# Reading a minibinder's interface with dihydroneopterin aldolase

The starting design was a 90-residue minibinder of four helices, with its second helix lying across 7,8-dihydroneopterin aldolase, a folate-pathway enzyme from Actinomycetota. All structures and outcomes described here came from computation, and none was measured in an experiment.

Target sequence: MSDEVRVHVRGLEVFGRHGVLAEETALGQRFVVDLTVCLTECPGVGTDDIADTLDYARLADEVAAIVAGAPSRLLEHLAGRIADHVLDEPRAAWTEVTVRKPHVALPHTVGETAVTLRRGARG

Starting binder: SLFERLVKELWEKVEELHDLLKELHGLPGYELTIEEAALFQWASSFVNYTTEEDQKHESIEDVEVGISLVEGDIKSVKKEIKEYKAANGL

The predicted pose of the binder on its target:
């Protein structure tokens, strides 16, 4: 019997300047990233060795740097940049990235706006 | 400090803009444009989820530019409210 291991980083809050609105790029806003990484293997289940699993703390730092860095106009594009970075991990089978703006002010009452992108490992 | 006063001013102006957009959105029969809705969403995010600490990475110049942008938005929304009310007997 083989294990399926999914590693989650949830609620990663980062201030960034993404968007097309001048106020967004000039003044910024907080974004929240939720991330799932499905591992092709995770020997750490058996070995209990930190070297044998995904270093999610380092990954979180790297993702935060992407969100705090160069602006994207679209959340879809930012999510794609994050996904591409995550898939550099050789043991990643796929990742799912959600980028959220945790505020509401659309013509309707909405709790947040968000984009979810799922991307598989490159062949 | 000057920086702290400017950031407080920025915050107060975004709160004013947010309140004006609420008023505009609430006018009978008024529909926000796509641009007004985007601005309302950003202003809501700023007042509800952004902190003064998030602005620590801004220069005085950046905050001053931000204040100027928001002041222009306030003028525009006030004008729209006034004109719509006049046109609709409100």
């Amino acid at each position: 019997m083989s294990d399926e291991v999914r590693v989650h980083v949830r609620g990663l809050e980062v201030f960034g300047r993404h968007g097309v609105l001048a106020e967004e790029t000039a003044l910024g806003q907080r974004f929240v990233v939720d991330l799932t990484v499905c591992l092709t293997e995770c020997p750490g289940v058996g070995t209990d060795d930190i070297a044998d699993t995904l270093d999610y703390a380092r990954l979180a730092d790297e993702v935060a740097a992407i969100v705090a860095g160069a602006p994207s106009r679209l959340l879809e594009h930012l999510a794609g940049r994050i996904a591409d970075h995550v898939l550099d991990e050789p043991r990643a089978a796929w990742t799912e990235v959600t980028v959220r703006k945790p505020h509401v002010a659309l013509p309707h009452t909405v709790g947040e706006t968000a984009v979810t992108l799922r991307r598989g490992a490159r062949g | 400090s000057l920086f702290e006063r400017l950031v407080k001013e920025l915050w107060e102006k975004v709160e004013e803009l947010h309140d004006l957009l609420k008023e505009l959105h609430g006018l009978p029969g008024y529909e926000l444009t796509i641009e007004e809705a985007a601005l309302f969403q950003w202003a809501s995010s700023f007042v509800n989820y952004t902190t003064e600490e998030d602005q620590k990475h801004e220069s005085i110049e950046d905050v001053e530019v931000g204040i100027s942008l928001v002041e222009g938005d306030i003028k525009s929304v006030k004008k729209e409210i006034k004109e719509y009310k006049a046109a609709n007997g409100l």

Residues are the binder's unless marked as the target's. Leu10, Leu39, Trp42 and Leu69 surrounded a short target helix bearing Ala22, Glu23, Glu24 and Leu27, while Asp73 sat near the like-charged target Glu23. Gln41, Ser44 and Tyr49 met the target loop around His103. Asp54 and Glu58 formed salt bridges with target Arg30 and Arg17, respectively.

Each round mutated the current lead, the best design up to that point, and was judged against it.

## The face of helix 2

Round 1 put alanine in place of Leu39, methionine in place of Trp42, aspartate in place of Glu58 and glutamate in place of Asp73. Leu39 and Asp73 had flanked target Glu23, Trp42 had covered target Glu23, Glu24, Leu27 and Gln29, and Glu58 had paired with target Arg17. The set was predicted to weaken binding. No reliable pose emerged, so the cause could not be traced.

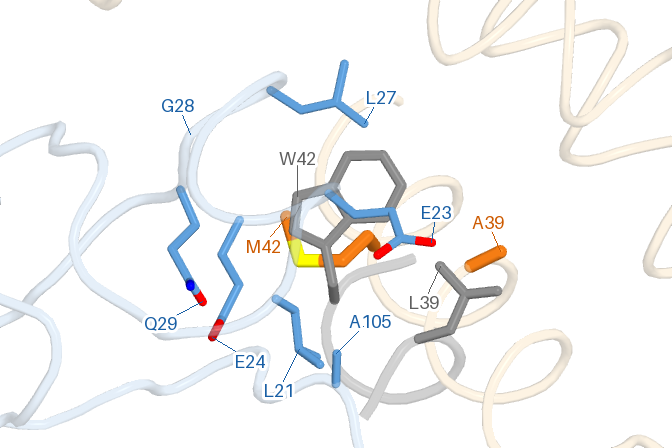
Methionine in place of Trp42 and alanine in place of Leu39 near target Glu23 and Leu27, with old side chains gray, new ones orange and target residues blue. Dashes in these pictures mark polar contacts in a single prediction; the text goes by what most predictions agree on, which may be fewer bonds.

Round 2 tried phenylalanine in place of Ala38, asparagine in place of both Leu39 and Gln41, and methionine in place of Ser44. Ala38 had grazed target Leu21 and Leu39 had met target Glu23, while Gln41 and Ser44 had hydrogen-bonded to target Thr113 and the Val104 backbone. This variant scored far below the current lead. Its placement was again uncertain, and losing both hydrogen bonds was only one possible cause.

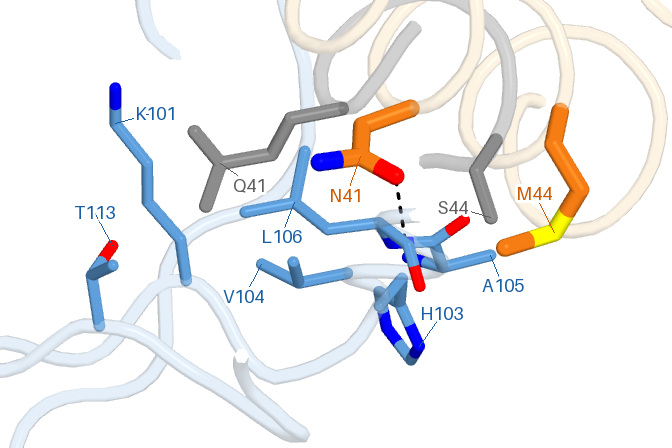
Asparagine in place of Gln41 and methionine in place of Ser44, near target His103, Val104 and Thr113.

Round 3 placed tyrosine at His25, which had brushed target Pro107, and alanine in place of the broadly engaged Trp42. Predicted binding was essentially unchanged, and the starting design stayed. Ala42 kept only faint contacts, but Tyr25 settled against target Pro107, and Val14 and Phe46 reached target Leu27, perhaps compensating for the missing ring.

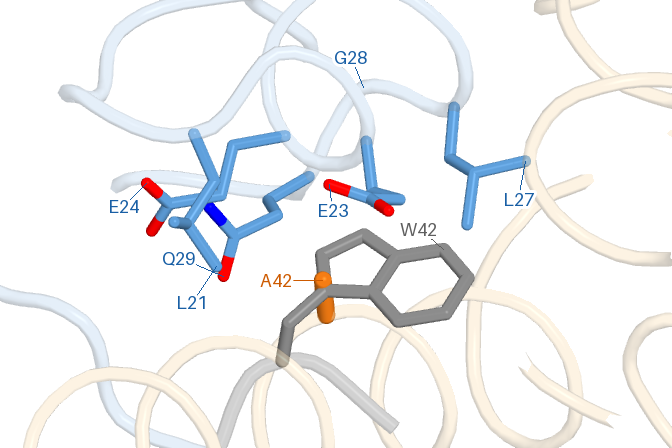
Alanine in place of Trp42, beside target Glu23, Glu24, Leu27 and Gln29.

## The periphery and the target's His103 loop

Round 4 introduced glycine in place of Ser1 and lysine in place of Glu80, neither of which had lasting contact with the target. The pair outperformed the starting design in silico and became the current lead. Both positions remained out of contact. His25 gained target Leu106 and Gln41 lost its bond to target Thr113, which did not readily explain the gain.

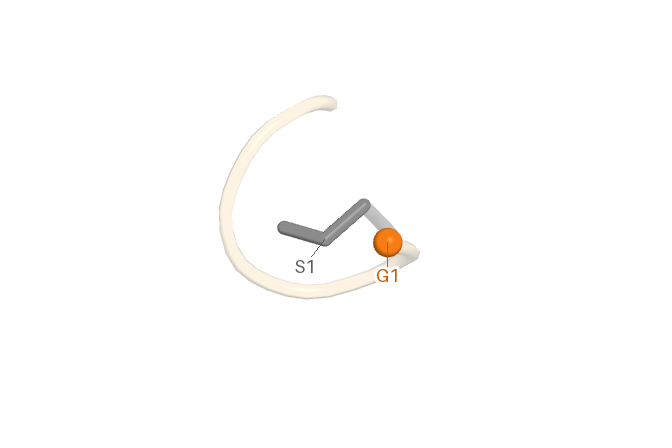
Glycine in place of Ser1, with no target residue near enough to draw.

In round 5 came phenylalanine in place of Lys22, threonine in place of Ser45 and valine in place of Leu69. The originals had touched target Leu106, the Pro102 backbone and Ala22, respectively. The combination was expected to reduce affinity and was dropped. Val69 kept its neighbor and added target Glu23, but Phe22 lost contact and Thr45 merely leaned on target His103. Ser44 and Ser45 both lost their hydrogen bonds to the target backbone, a plausible cost despite a new one from Gln41.

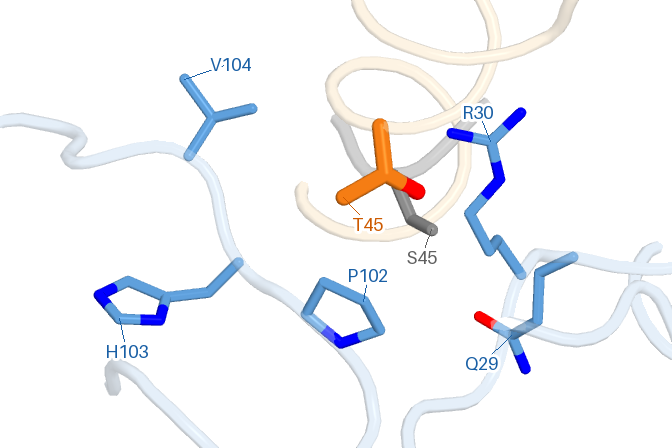
Threonine in place of Ser45, near target Pro102, His103 and Val104.

## Around target Leu21, Glu23 and Leu27

Round 6 combined asparagine in place of His18, tryptophan in place of Glu58 and arginine in place of Asp73. His18 had no stable partner, Glu58 had bridged to target Arg17, and Asp73 still faced target Glu23. These mutations were predicted to strengthen binding, and all were carried forward.

The binder shifted its pose. Trp58 lay against target Leu27 and hydrogen-bonded to its backbone, Arg73 formed a salt bridge with target Glu23, and Asn18 stayed clear. Tryptophan can both cover a greasy side chain and donate a hydrogen bond, while arginine turned repulsion into attraction. Either or both may have helped.

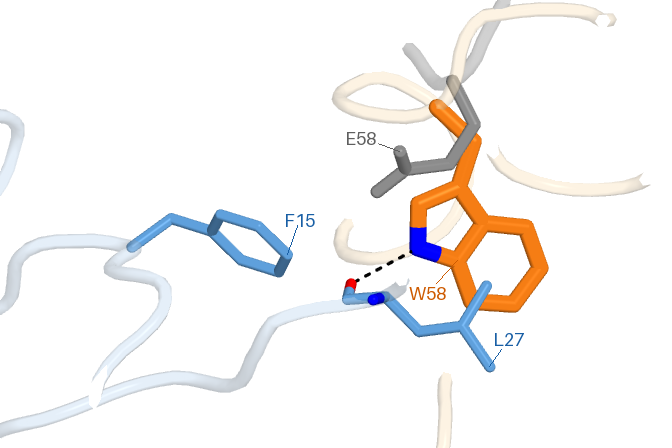
Tryptophan in place of Glu58 near target Phe15 and Leu27, with the old binder overlaid on the new pose.

Round 7 used lysine in place of Glu12, leucine in place of both Ala38 and Val47, and glutamate in place of Lys79. Only Ala38 had a steady partner, target Leu21. The result scored above the current lead and replaced it. Leu38 kept that contact, the other three stayed off the target, and Tyr49 gained target Val104. A larger hydrophobic side chain probably suited target Leu21, though effects on the binder's own helices could also have contributed.

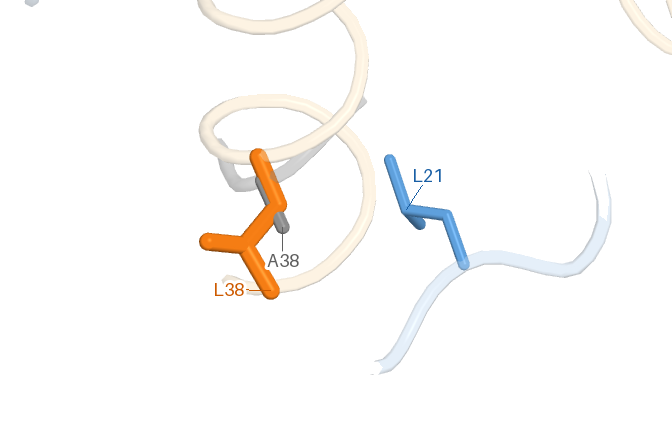
Leucine in place of Ala38, next to target Leu21.

## The target's Phe15–Arg30 patch and neighboring helix

Round 8 brought asparagine in place of Leu39, valine in place of Asp54, and tyrosine in place of both Thr51 and Val70. Asp54 had rested on target Phe15 and paired with target Arg30. The others had only skimmed the target: Leu39 at Leu21 and Glu23, Thr51 at Arg30, Val70 at Glu23. Binding was predicted to be greatly impaired. Tyr70 hydrogen-bonded to target Glu23, but the other three made no lasting contact and the pose moved, possibly because the salt bridge had anchored it.

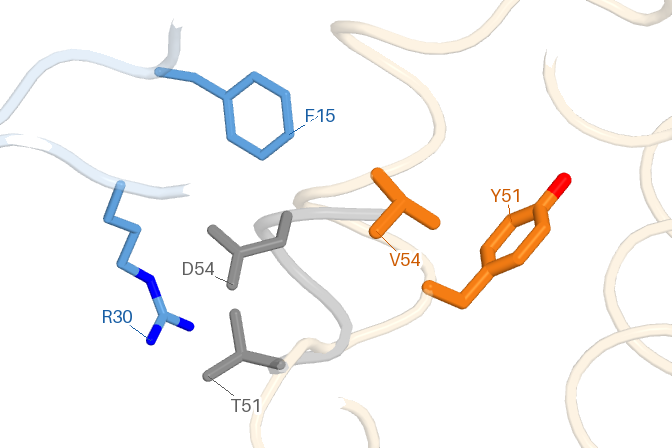
Valine in place of Asp54 and tyrosine in place of Thr51, near target Phe15 and Arg30.

Round 9 tested glutamine in place of Leu10, which had touched target Leu27, and isoleucine in place of Leu69, which had touched target Ala22 and Glu23. The design underperformed in silico. Ile69 retained both partners, whereas Gln10 hardly reached target Leu27, suggesting that a polar side chain covered that leucine poorly.

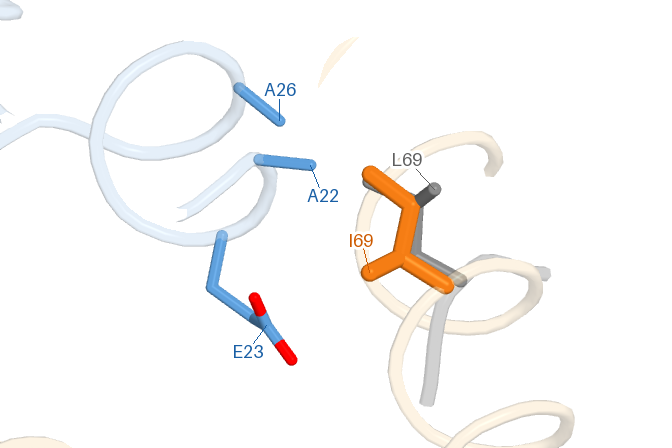
Isoleucine in place of Leu69, by target Ala22, Glu23 and Ala26.

For round 10, phenylalanine went in place of the non-contacting Asn48, and leucine in place of Asp54, the partner of target Phe15 and Arg30. Affinity was expected to fall. Phe48 found no partner, and Leu54 kept target Phe15 but lost Arg30, as did the Tyr49 backbone. Hydrophobic contact apparently could not replace the charge pair.

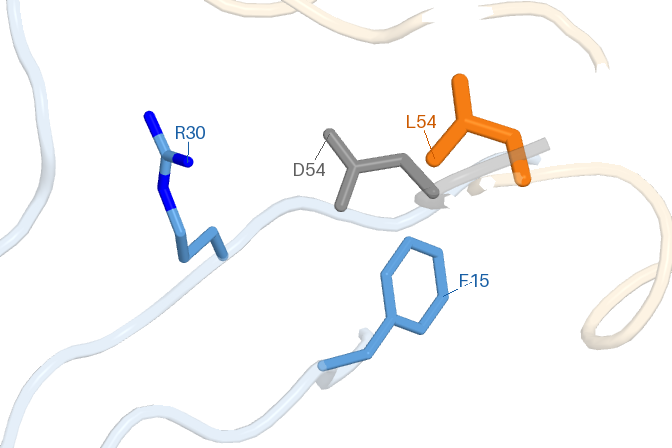
Leucine in place of Asp54, facing target Phe15 and Arg30.

## Across the interface, from target Glu23 to Leu106

Round 11 installed phenylalanine in place of Gln41, aspartate in place of Thr51 and tyrosine in place of Arg73. Their predecessors had, in order, touched target Ala105, brushed target Arg30 and bridged to target Glu23. The trio scored below the current lead. Yet Phe41 spread across target Ala105, Leu106 and Pro107, Asp51 paired with target Arg30, and Tyr73 hydrogen-bonded to target Glu23. Those contacts may not have repaid the lost Arg73 bridge and the looser hold of Tyr49 and Asp54 on target Arg30.

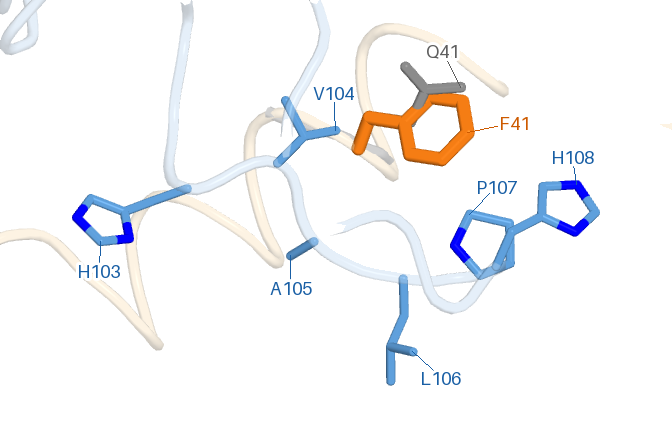
Phenylalanine in place of Gln41, along the target loop from His103 to His108.

Round 12 put tryptophan in place of Leu39, a marginal neighbor of target Leu21 and Glu23, and phenylalanine in place of Arg73, the charged partner of that glutamate. This was predicted to weaken binding. Trp39 reached target Glu23, but Phe73 disengaged, probably because a nonpolar ring offered a carboxylate little.

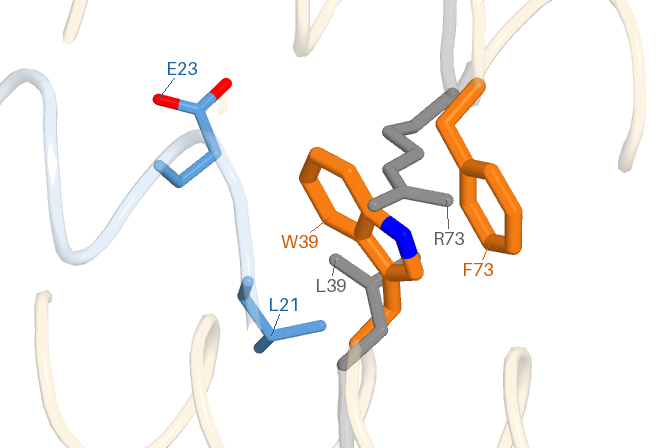
Phenylalanine in place of Arg73 and tryptophan in place of Leu39, near target Leu21 and Glu23.

Round 13 paired phenylalanine in place of His25, by then out of contact, with alanine in place of Asp54, at target Phe15 and Arg30. The variant underperformed the current lead in silico. Phe25 remained unengaged, Ala54 scarcely reached target Phe15, and Tyr49 again lost its backbone bond to target Arg30. The aspartate seemed to support its neighbor's contacts as well as its own.

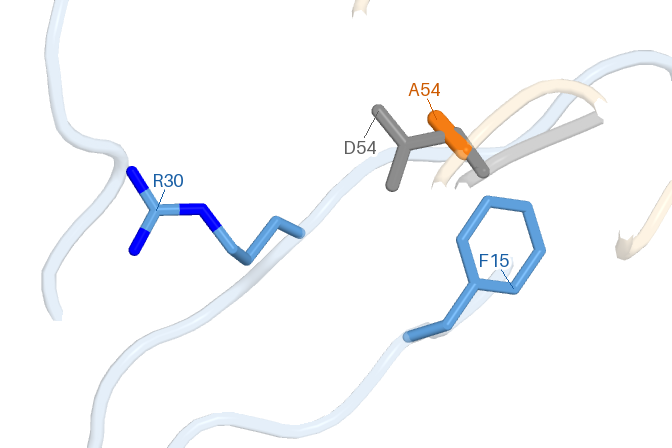
Alanine in place of Asp54, opposite target Phe15 and Arg30.

Round 14 had tryptophan in place of Leu39, histidine in place of Trp42, glutamine in place of Thr51 and asparagine in place of Leu69. Leu39 and Thr51 had been fringe contacts, Trp42 had spanned target Leu21, Glu23, Glu24 and Leu27, and Leu69 had covered target Ala22 and Glu23. Together they were expected to reduce affinity. Trp39 met target Leu21 and Gln51 met target Arg30, but His42 lost target Leu27 and Asn69 lost target Ala22. Thinner hydrophobic coverage was a likely reason.

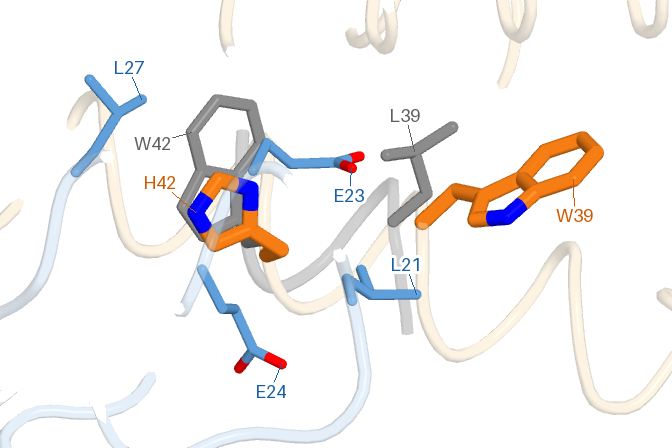
Histidine in place of Trp42 and tryptophan in place of Leu39, around target Leu21, Glu23, Glu24 and Leu27.

Round 15 tried valine in place of Gln41, beside target Ala105, and glutamine in place of Arg73, bridged to target Glu23. The two designs scored about level, and the current lead stayed. Val41 moved to target Leu106, while Gln73 hydrogen-bonded to target Glu23. A flexible, neutral donor could apparently stand in for the salt bridge, unless valine masked a loss.

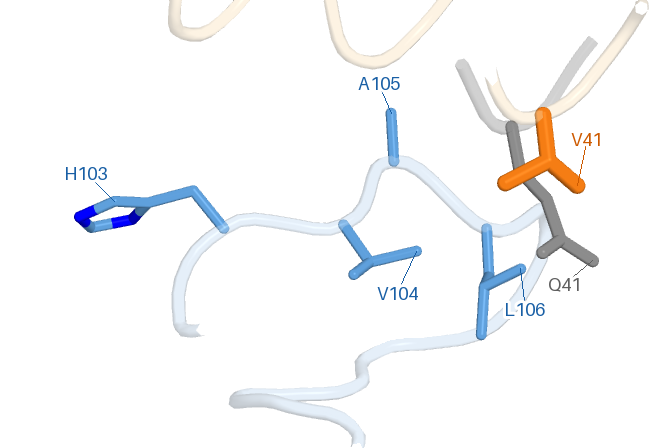
Valine in place of Gln41, near target Ala105 and Leu106.

Round 16 introduced methionine in place of Leu38, tyrosine in place of Phe40, phenylalanine in place of Leu69 and tryptophan in place of Arg73. The originals had contacted target Leu21, Leu106, the Ala22–Glu23 pair and Glu23, respectively. The package was predicted to impair binding. Met38 added target Val20, Phe69 added target Ala26, and Trp73 hydrogen-bonded to target Glu23. However, Tyr40 lost target Leu106, which, with the missing salt bridge, may have outweighed the additions.

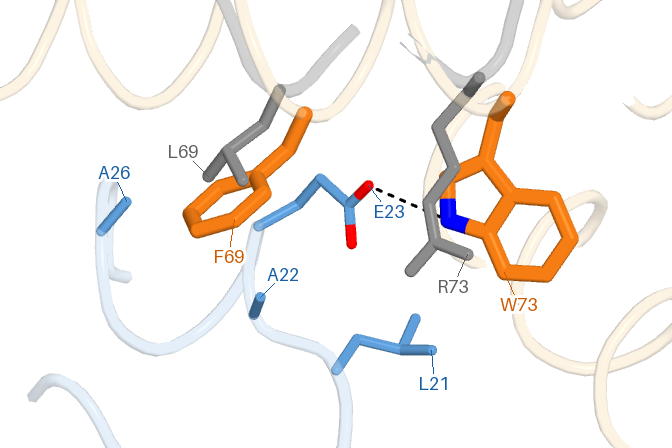
Phenylalanine in place of Leu69 and tryptophan in place of Arg73, by target Ala22, Glu23 and Ala26.

Round 17 set methionine in place of both Phe40 and Gln41, neighbors of target Leu106 and Ala105, and tyrosine in place of Arg73, the partner of target Glu23. It scored below the current lead. Met40 lost contact, although Met41 took over target Leu106 and Tyr73 hydrogen-bonded to target Glu23. Since glutamine had been tolerated at 73, a rigid ring may have fitted less well there, though the loss of Phe40 clouded that inference.

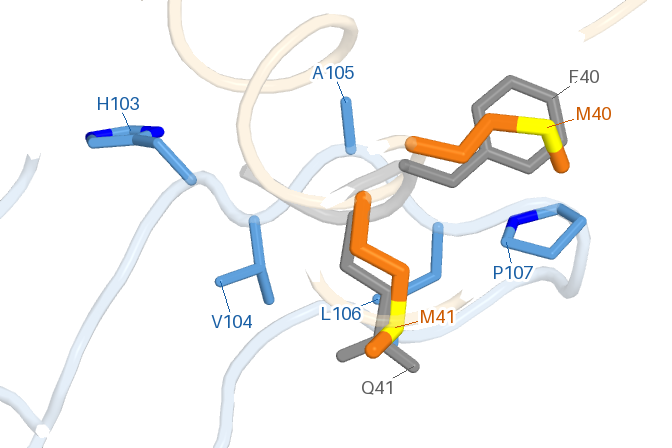
Methionine in place of both Gln41 and Phe40, along target His103 to Pro107.

## Either side of target Leu27

Round 18 combined glutamine in place of Asp54, at target Phe15 and Arg30, with tyrosine in place of Gly66, which had just reached target Leu27. A large drop in affinity was predicted. No dependable pose was found, so both lost charge at 54 and crowding at 66 remained conjecture.

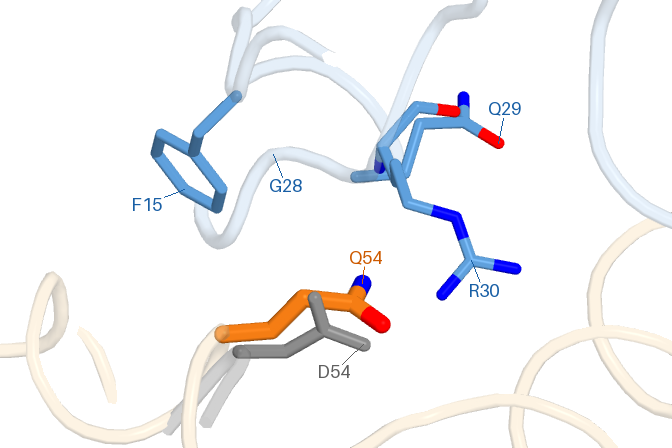
Glutamine in place of Asp54, near target Phe15, Gln29 and Arg30.

Round 19 put tryptophan in place of Leu10, against target Leu27, and asparagine in place of Leu69, against target Ala22 and Glu23. The design underperformed by a wide margin in silico. Trp10 still touched target Leu27, but Trp42 no longer did, and Asn69 made only glancing contact. The bulky ring may have displaced Trp42 while the polar asparagine left the target helix poorly covered.

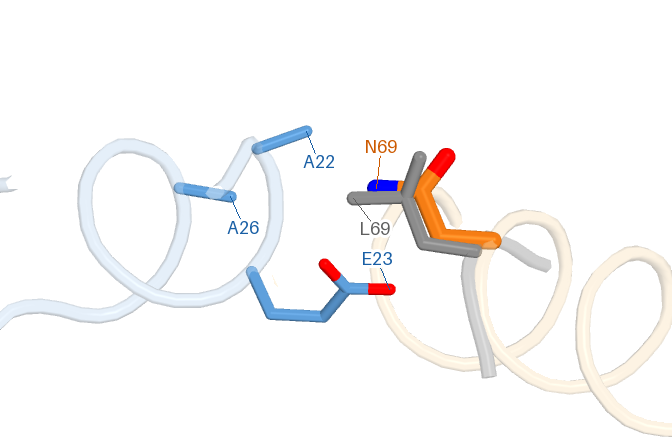
Asparagine in place of Leu69, by target Ala22, Glu23 and Ala26.

## What the target asks of a binder

The best design was the one from round 7, carrying the mutations of rounds 4, 6 and 7. It scored far above the start, with a confidently modelled interface.

Final binder: GLFERLVKELWKKVEELNDLLKELHGLPGYELTIEEALLFQWASSFLNYTTEEDQKHWSIEDVEVGISLVEGRIKSVKEKIKEYKAANGL

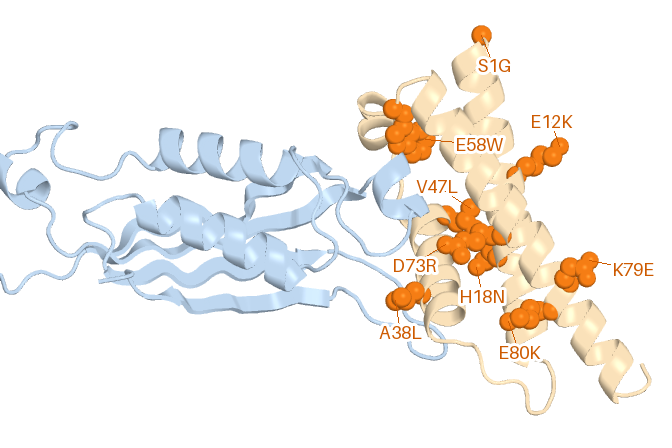
The whole final complex, with the target pale blue, the binder pale orange and side chains that differ from the start as orange spheres.

The predictions favored hydrophobic coverage of the target's short helix: Leu10, Trp42 and Trp58 around target Leu27, Leu38 at target Leu21, and Leu69 over target Ala22. Along the target loop, Phe40 met Leu106 of the target, while Ser45 and Tyr49 held target His103 and Val104. Positions 41 and 42 each tolerated a smaller side chain in one pairing.

They also favored complementary charges: Asp54 at target Arg30, Asp62 at target Arg17, and arginine, or possibly glutamine, at position 73 facing target Glu23.

Because mutations came in groups, individual credit remained uncertain. Still, the predictions argued against removing the charge at 54, placing an acid or aromatic ring at 73, or replacing Leu10, Phe40 or Leu69. Extra contacts generally brought no predicted gain when they came at the expense of these positions.